Fitting a helical minibinder to a DUF1971 domain

The site on this DUF1971 domain-containing protein, from an unclassified Symbiopectobacterium, poses a familiar chemical problem. Its strands and adjoining loops mix greasy side chains with polar and charged ones, and covering such a surface means displacing water from both kinds. All the structures and binding effects described here come from computation, and none from measurement.

Target sequence: MMISIPENYIHKYASTFWSHDSLPELVLGIHASKPGVYGSLSVMQGAVSYQVFSAADAPMPDSETRIEAGAFWVMTPDQWQRIAPLTEDSYFMIDFFADPEVKLQGFGLNKVLNVVERGIE

Starting binder, 74 residues: QELSEDQEILEKYYRRFRRIMRELYRQGRGSGARRFLRELEKFFEIFRRFRESGRSEEDFERELREFLRRIAEQ

In silico complex, binder last:
Amino acid sequence: MMISIPENYIHKYASTFWSHDSLPELVLGIHASKPGVYGSLSVMQGAVSYQVFSAADAPMPDSETRIEAGAFWVMTPDQWQRIAPLTEDSYFMIDFFADPEVKLQGFGLNKVLNVVERGIE
Amino acid sequence: QELSEDQEILEKYYRRFRRIMRELYRQGRGSGARRFLRELEKFFEIFRRFRESGRSEEDFERELREFLRRIAEQ
Repeated sequence: MMISIPENYIHKYASTFWSHDSLPELVLGIHASKPGVYGSLSVMQGAVSYQVFSAADAPMPDSETRIEAGAFWVMTPDQWQRIAPLTEDSYFMIDFFADPEVKLQGFGLNKVLNVVERGIE
Repeated sequence: QELSEDQEILEKYYRRFRRIMRELYRQGRGSGARRFLRELEKFFEIFRRFRESGRSEEDFERELREFLRRIAEQ
């Protein structure tokens, strides 16, 4: 496997484990990582789709990658992306990596992902 | 059934794996993201073999413990 993360980058944050029914809304929608933040999407059960979009409101992905249980996929920074469970038994998580000198601020996923601001309904 | 128990074991040892990798970084340079991912690939290889072989959960846990011990000693 080719590992493209810069040599000096380190582990900064890890999500909880998610199932088909426990994904946060932030991950279900099209979102972006914070600048310079890489991810590793690890699938423990089932299968998951990693989708890349040209814009936050793009109607269709530019690419889609299926990741099956027992594998991971490196998510590059500065992309509009979405993660979609493909099976009912999907079980997965994300580890995040960045430059040691970068300060990640916020709670939970807000440390590593950009929050899409929406009106409160 | 087995999927639920496999999830618990996998999650338990994945958390331990992360802790060890972060400790290796604290102890010395070169234990960064690239090594994390290389060792993660080996971790998942053990899991895939377990799923394919039908081995007992006890054998799976033993192999994971041995793997984690080996990387911690490096």

The binder meets the target mainly through its first two helices. Each variant is made from, and compared with, the best design so far, which I call the incumbent.

1. Y14W, R34E, F36L and E41D together are expected to reduce affinity sharply. Binder Y14 lies against target F17, M44 and M93 and hydrogen-bonds to target D95. Tryptophan keeps the nonpolar contacts but loses that bond, and leucine at binder 36 also loses touch with D95. Binder E34 gives up a hydrogen bond to the target's I5 backbone and puts negative charge beside target E7. Several of these could hurt, and a new contact between binder D41 and target F72 does not make up for them.

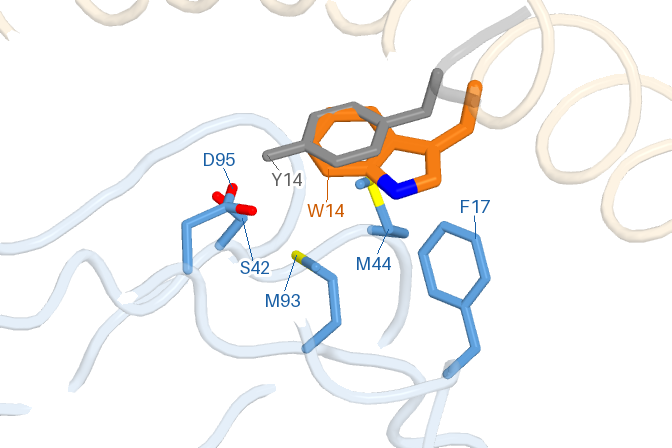
Y14W beside target F17, M44, M93 and D95, with the old side chain in gray, the new one in orange and target residues in blue. Dashes in these pictures mark polar contacts in a single prediction; only those that persist from model to model count as bonds in the text.

2. With L3H, R18L, R22N and R51N, computed binding goes down. Binder R22 hydrogen-bonds to target H11, including its backbone, whereas the shorter asparagine only grazes it. Binder 18 trades target A14 for H11, and binder 3 lets go of target Q45. The lost hydrogen bonds are a plausible cause, though binder L10 also comes away from target M44.

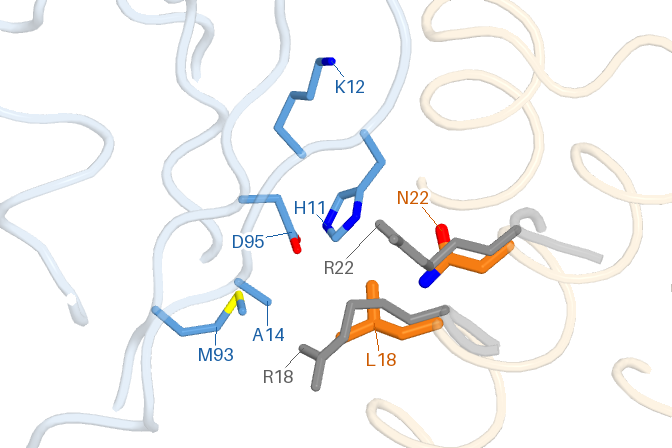
R18L and R22N near target H11, K12 and A14.

3. The variant carrying R18A, L37R, L40V and E41D is expected to be a weaker binder. Binder L37 covers a hydrophobic patch made of target I3, I5, F72 and F97. Arginine keeps only F72 of these and hydrogen-bonds to target S40 and S42, while the smaller valine at binder 40 loses F72. The whole binder shifts, and the new polar contacts apparently fail to repay the lost hydrophobic cover.

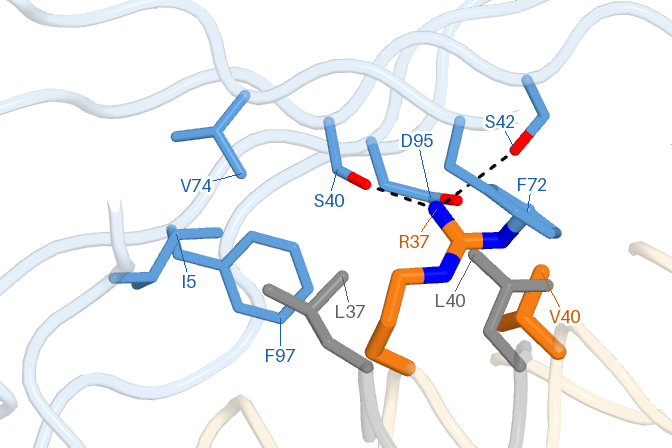
L37R and L40V with target I5, S40, S42, F72 and F97.

4. Q7E, R15L, F44I and R48Y leave computed binding about level, so the starting design remains the incumbent. Isoleucine at binder 44 keeps target S42, M44 and G70 but loses A71 and F72. Tyrosine at binder 48 rests against target A69 and G70 without the arginine's backbone hydrogen bond. Meanwhile binder L10 picks up target F17 and Y91, so gains and losses may cancel.

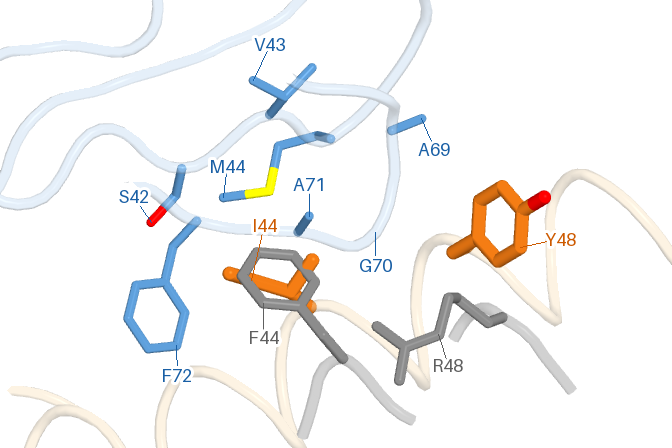
F44I and R48Y near target S42, M44, A69, G70 and F72.

5. Combining F36L, R38L, L40E and F44M is expected to hurt badly. The prediction settles on no reliable arrangement of the complex, so there are no new contacts to read. One suspect is glutamate at binder 40, which would bring negative charge close to target D95, but the smaller side chain at binder 36 could matter too.

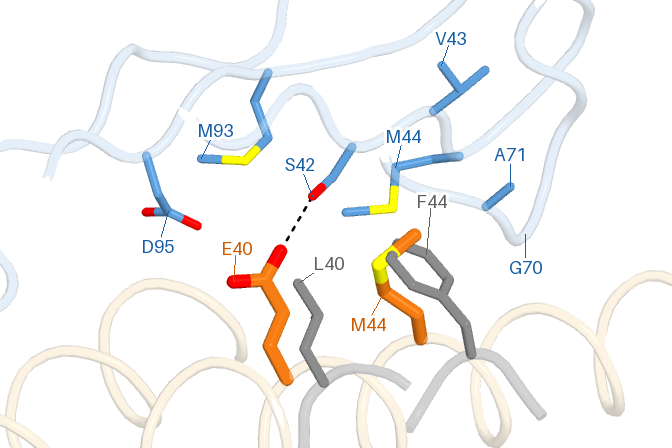
F44M and L40E with target S42, M44, G70 and D95.

6. L3F, R34Q, R38I and E41S are expected to lower affinity. Binder R34 lies along target I3 and E7 and bonds to the I5 backbone, while glutamine here only brushes I5. Phenylalanine at binder 3 hardly engages target Q45. Binder S41 gains target F72, but binder L40 loses it and binder L37 loses target I3. The interface seems to loosen in several places, with no single substitution clearly responsible.

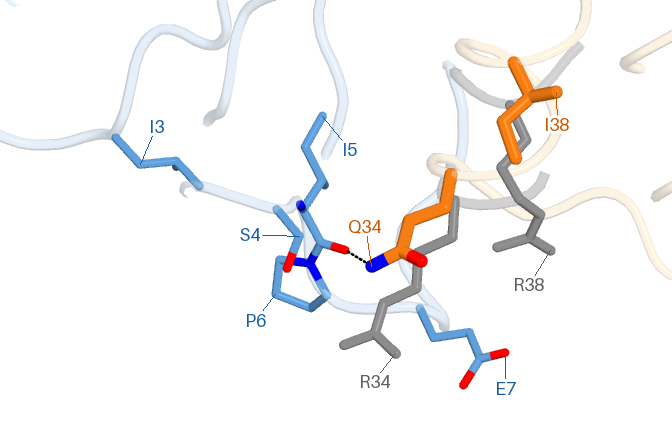
R34Q and R38I beside the target stretch from I3 to E7.

7. E58A makes no real difference to computed binding and is not kept. The position is on the binder's third helix, and neither side chain has a lasting contact with the target.

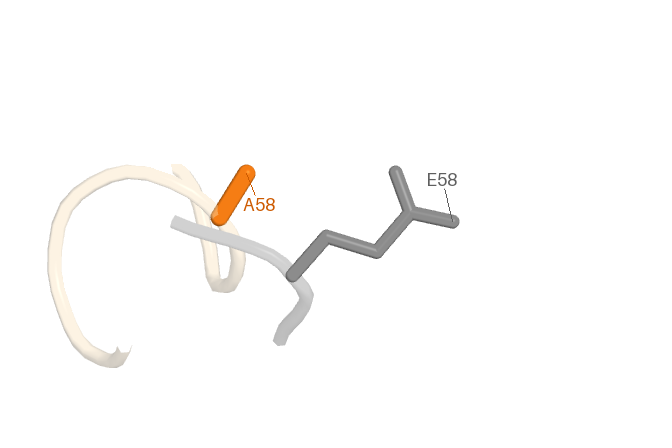
E58A, with no target residue near enough to be drawn.

8. R34Q, L40K, F44L and F47L together are expected to enhance affinity, and this variant becomes the incumbent. Binder L40 only leans on target F72. Lysine keeps that contact, hydrogen-bonds to target S40 and S42, and forms a salt bridge with target D95. Its hydrocarbon stem suits the aromatic ring, and its charged tip suits the polar cluster. The leucines at binder 44 and 47 still cover target M44, and binder Q34 keeps the bond to the target's I5 backbone. The lysine is the likeliest source of the gain, although it arrives with other changes.

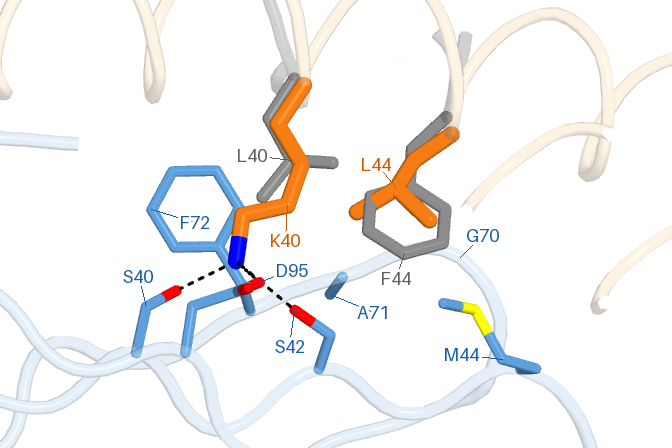
F44L and L40K with target S40, S42, M44, F72 and D95.

9. K40H alone sends computed binding down. Histidine still touches target F72 and bonds to target S42, but the S40 hydrogen bond and the D95 salt bridge disappear. It is shorter than lysine and mostly uncharged at neutral pH, which probably explains both losses. This single substitution shows that the prediction prefers lysine here, so K40 stays.

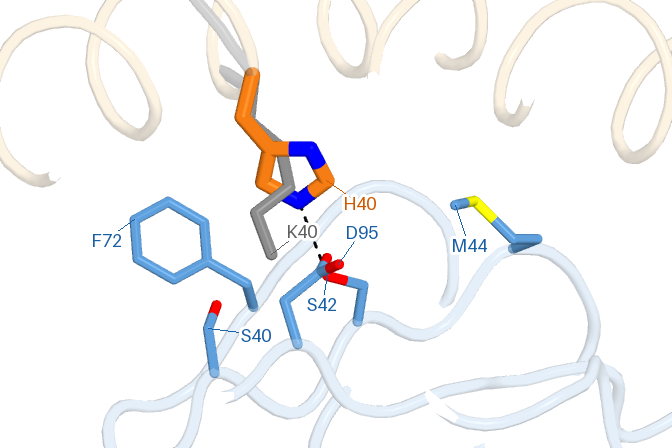
K40H with target S40, S42, F72 and D95.

10. R18I, G32A, K40R and R51M give what is expected to be a much weaker binder, with no dependable bound structure. Arginine preserves the charge at binder 40, but its broad tip may fit poorly between the target's serines and D95. Alternatively, the binder loop may need the flexibility of G32. Without contacts, these remain guesses.

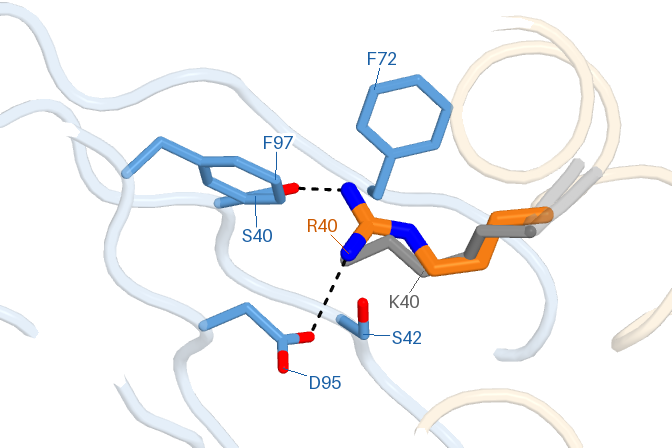
K40R with target S40, S42, F72, D95 and F97.

11. D6V is expected to help, and it joins the incumbent. Both aspartate and valine at binder 6 only skim target Q45. The visible change is nearby, where binder L10 regains target M44. That contact also returns with K40H, so it is an incomplete explanation. Removing a negative charge at the rim may contribute, but the contacts do not settle it.

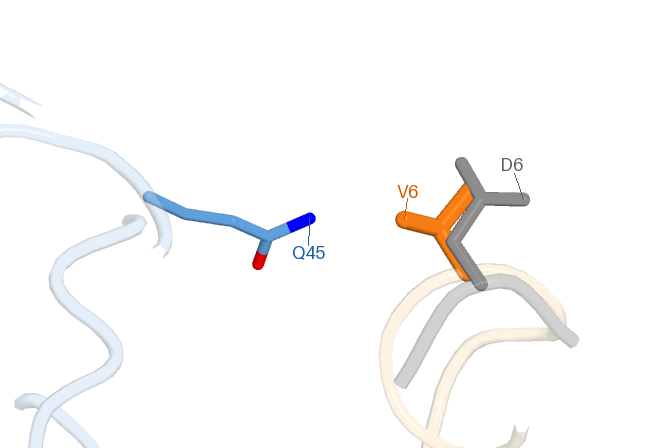
D6V near target Q45.

12. Computed binding drops steeply with Y14A, F36W, L47H and R51K. Alanine at binder 14 retains only target F17, abandoning M44, M93 and the hydrogen bond to D95. Tryptophan at binder 36 loses D95 as well, and binder K40 slips from target S40 and F72. Binder H47 adds a bond to the target's M44 backbone, but that seems small compensation for disrupting the center of the interface.

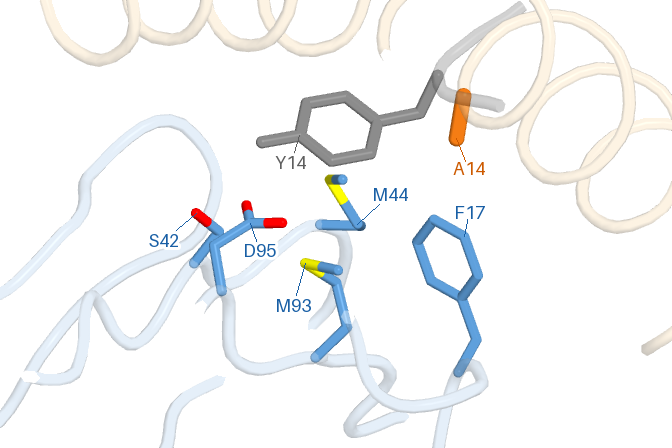
Y14A with target F17, M44, M93 and D95.

13. R18T is expected to leave affinity essentially unchanged, and the incumbent keeps its arginine. Binder R18 rests on target A14, while threonine touches target H11 instead. One modest contact replaces another, which suggests that neither the length nor the charge of arginine is needed here.

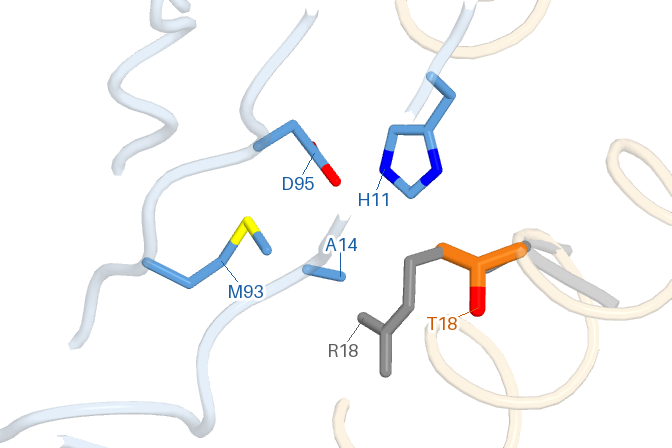
R18T near target H11 and A14.

14. Introducing E11M, F36L, L37V and E41F is expected to hurt. Valine at binder 37 reaches target F72 but falls short of I5 and F97, and leucine at binder 36 again loses target D95. Binder M11 keeps the existing contact with target F17, and binder F41 adds one with target F72. Extra bulk there apparently cannot offset the smaller side chains at 36 and 37.

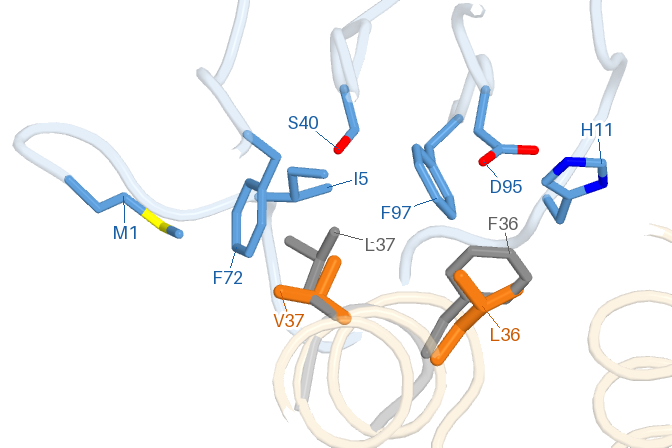
L37V and F36L with target I5, H11, F72, D95 and F97.

15. Y25L leaves computed binding about where it is and is not carried forward. Both side chains sit against target I10, so nonpolar contact seems sufficient, with no evident need for the ring or its hydroxyl.

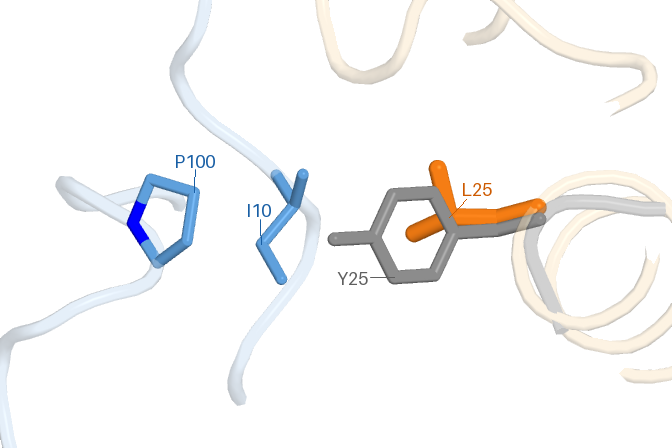
Y25L near target I10 and P100.

16. S53E is expected neither to help nor to hurt, so the serine stays. This position on the binder's second helix has no persistent target contact before or after, and the added charge has no apparent partner to attract or repel.

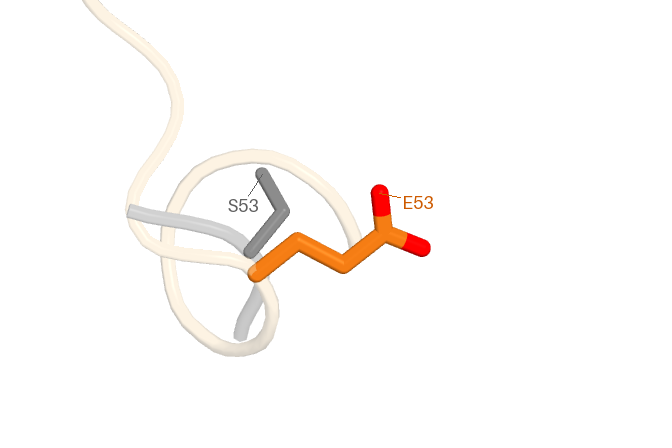
S53E, where no target residue lies close enough to show.

17. With R18V, Q34E, R35E and L44F, computed binding holds roughly steady, and the incumbent stands. Phenylalanine at binder 44 covers the same target residues as leucine, plus S42. Binder E34 again faces the like charge of target E7, while binder R22 gains a bond to the target's K12 backbone. The repulsion is either mild or offset, which cautions against blaming R34E alone for variant 1.

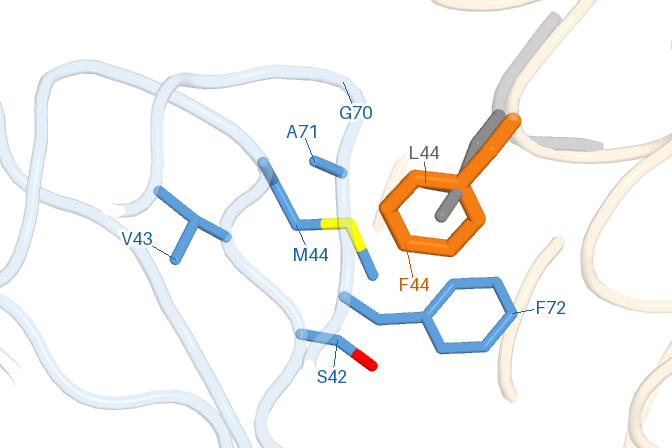
L44F with target S42, M44, G70, A71 and F72.

The best design overall is variant 11, which carries D6V, R34Q, L40K, F44L and F47L. It is predicted to bind more strongly than the starting design, and its interface is modelled with confidence.

Final sequence: QELSEVQEILEKYYRRFRRIMRELYRQGRGSGAQRFLREKEKFLEILRRFRESGRSEEDFERELREFLRRIAEQ

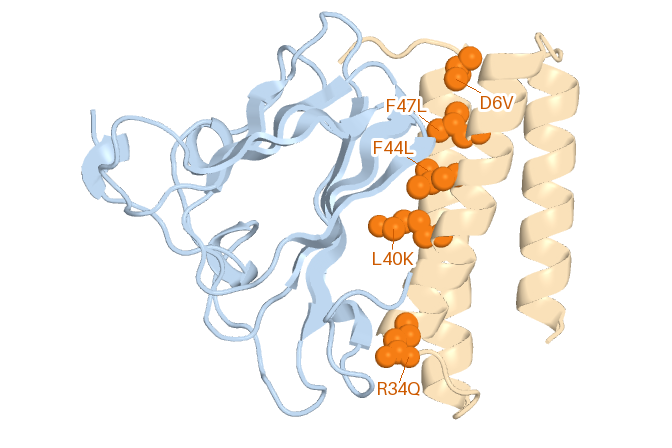
The final complex, with the target in pale blue, the binder in pale orange and the side chains that differ from the start as orange spheres.

What the predictions favor on this target is hydrophobic cover arranged around well-placed partners for target D95. Lysine at binder 40 has the most direct support: it crosses target F72 to reach S40, S42 and D95, and histidine does less well. The variants with glutamate or arginine there fare badly, though both carry other substitutions.

The predictions also favor keeping binder Y14, with its ring over target F17, M44 and M93 and its hydroxyl on D95. Binder F36 should stay against target H11 and F97, and binder L37 across target I5, F72 and F97. Every variant that changes one of these three has lower computed binding, although none changes it alone. Binder 44 appears to accept several sizable hydrophobic side chains over target M44 and G70, and valine is preferred to aspartate at binder 6.

There is more freedom at binder 18, 25, 53 and 58, where the single substitutions tested have little predicted effect. The changes to avoid are those that uncover the target's hydrophobic patches or take away the partners of D95.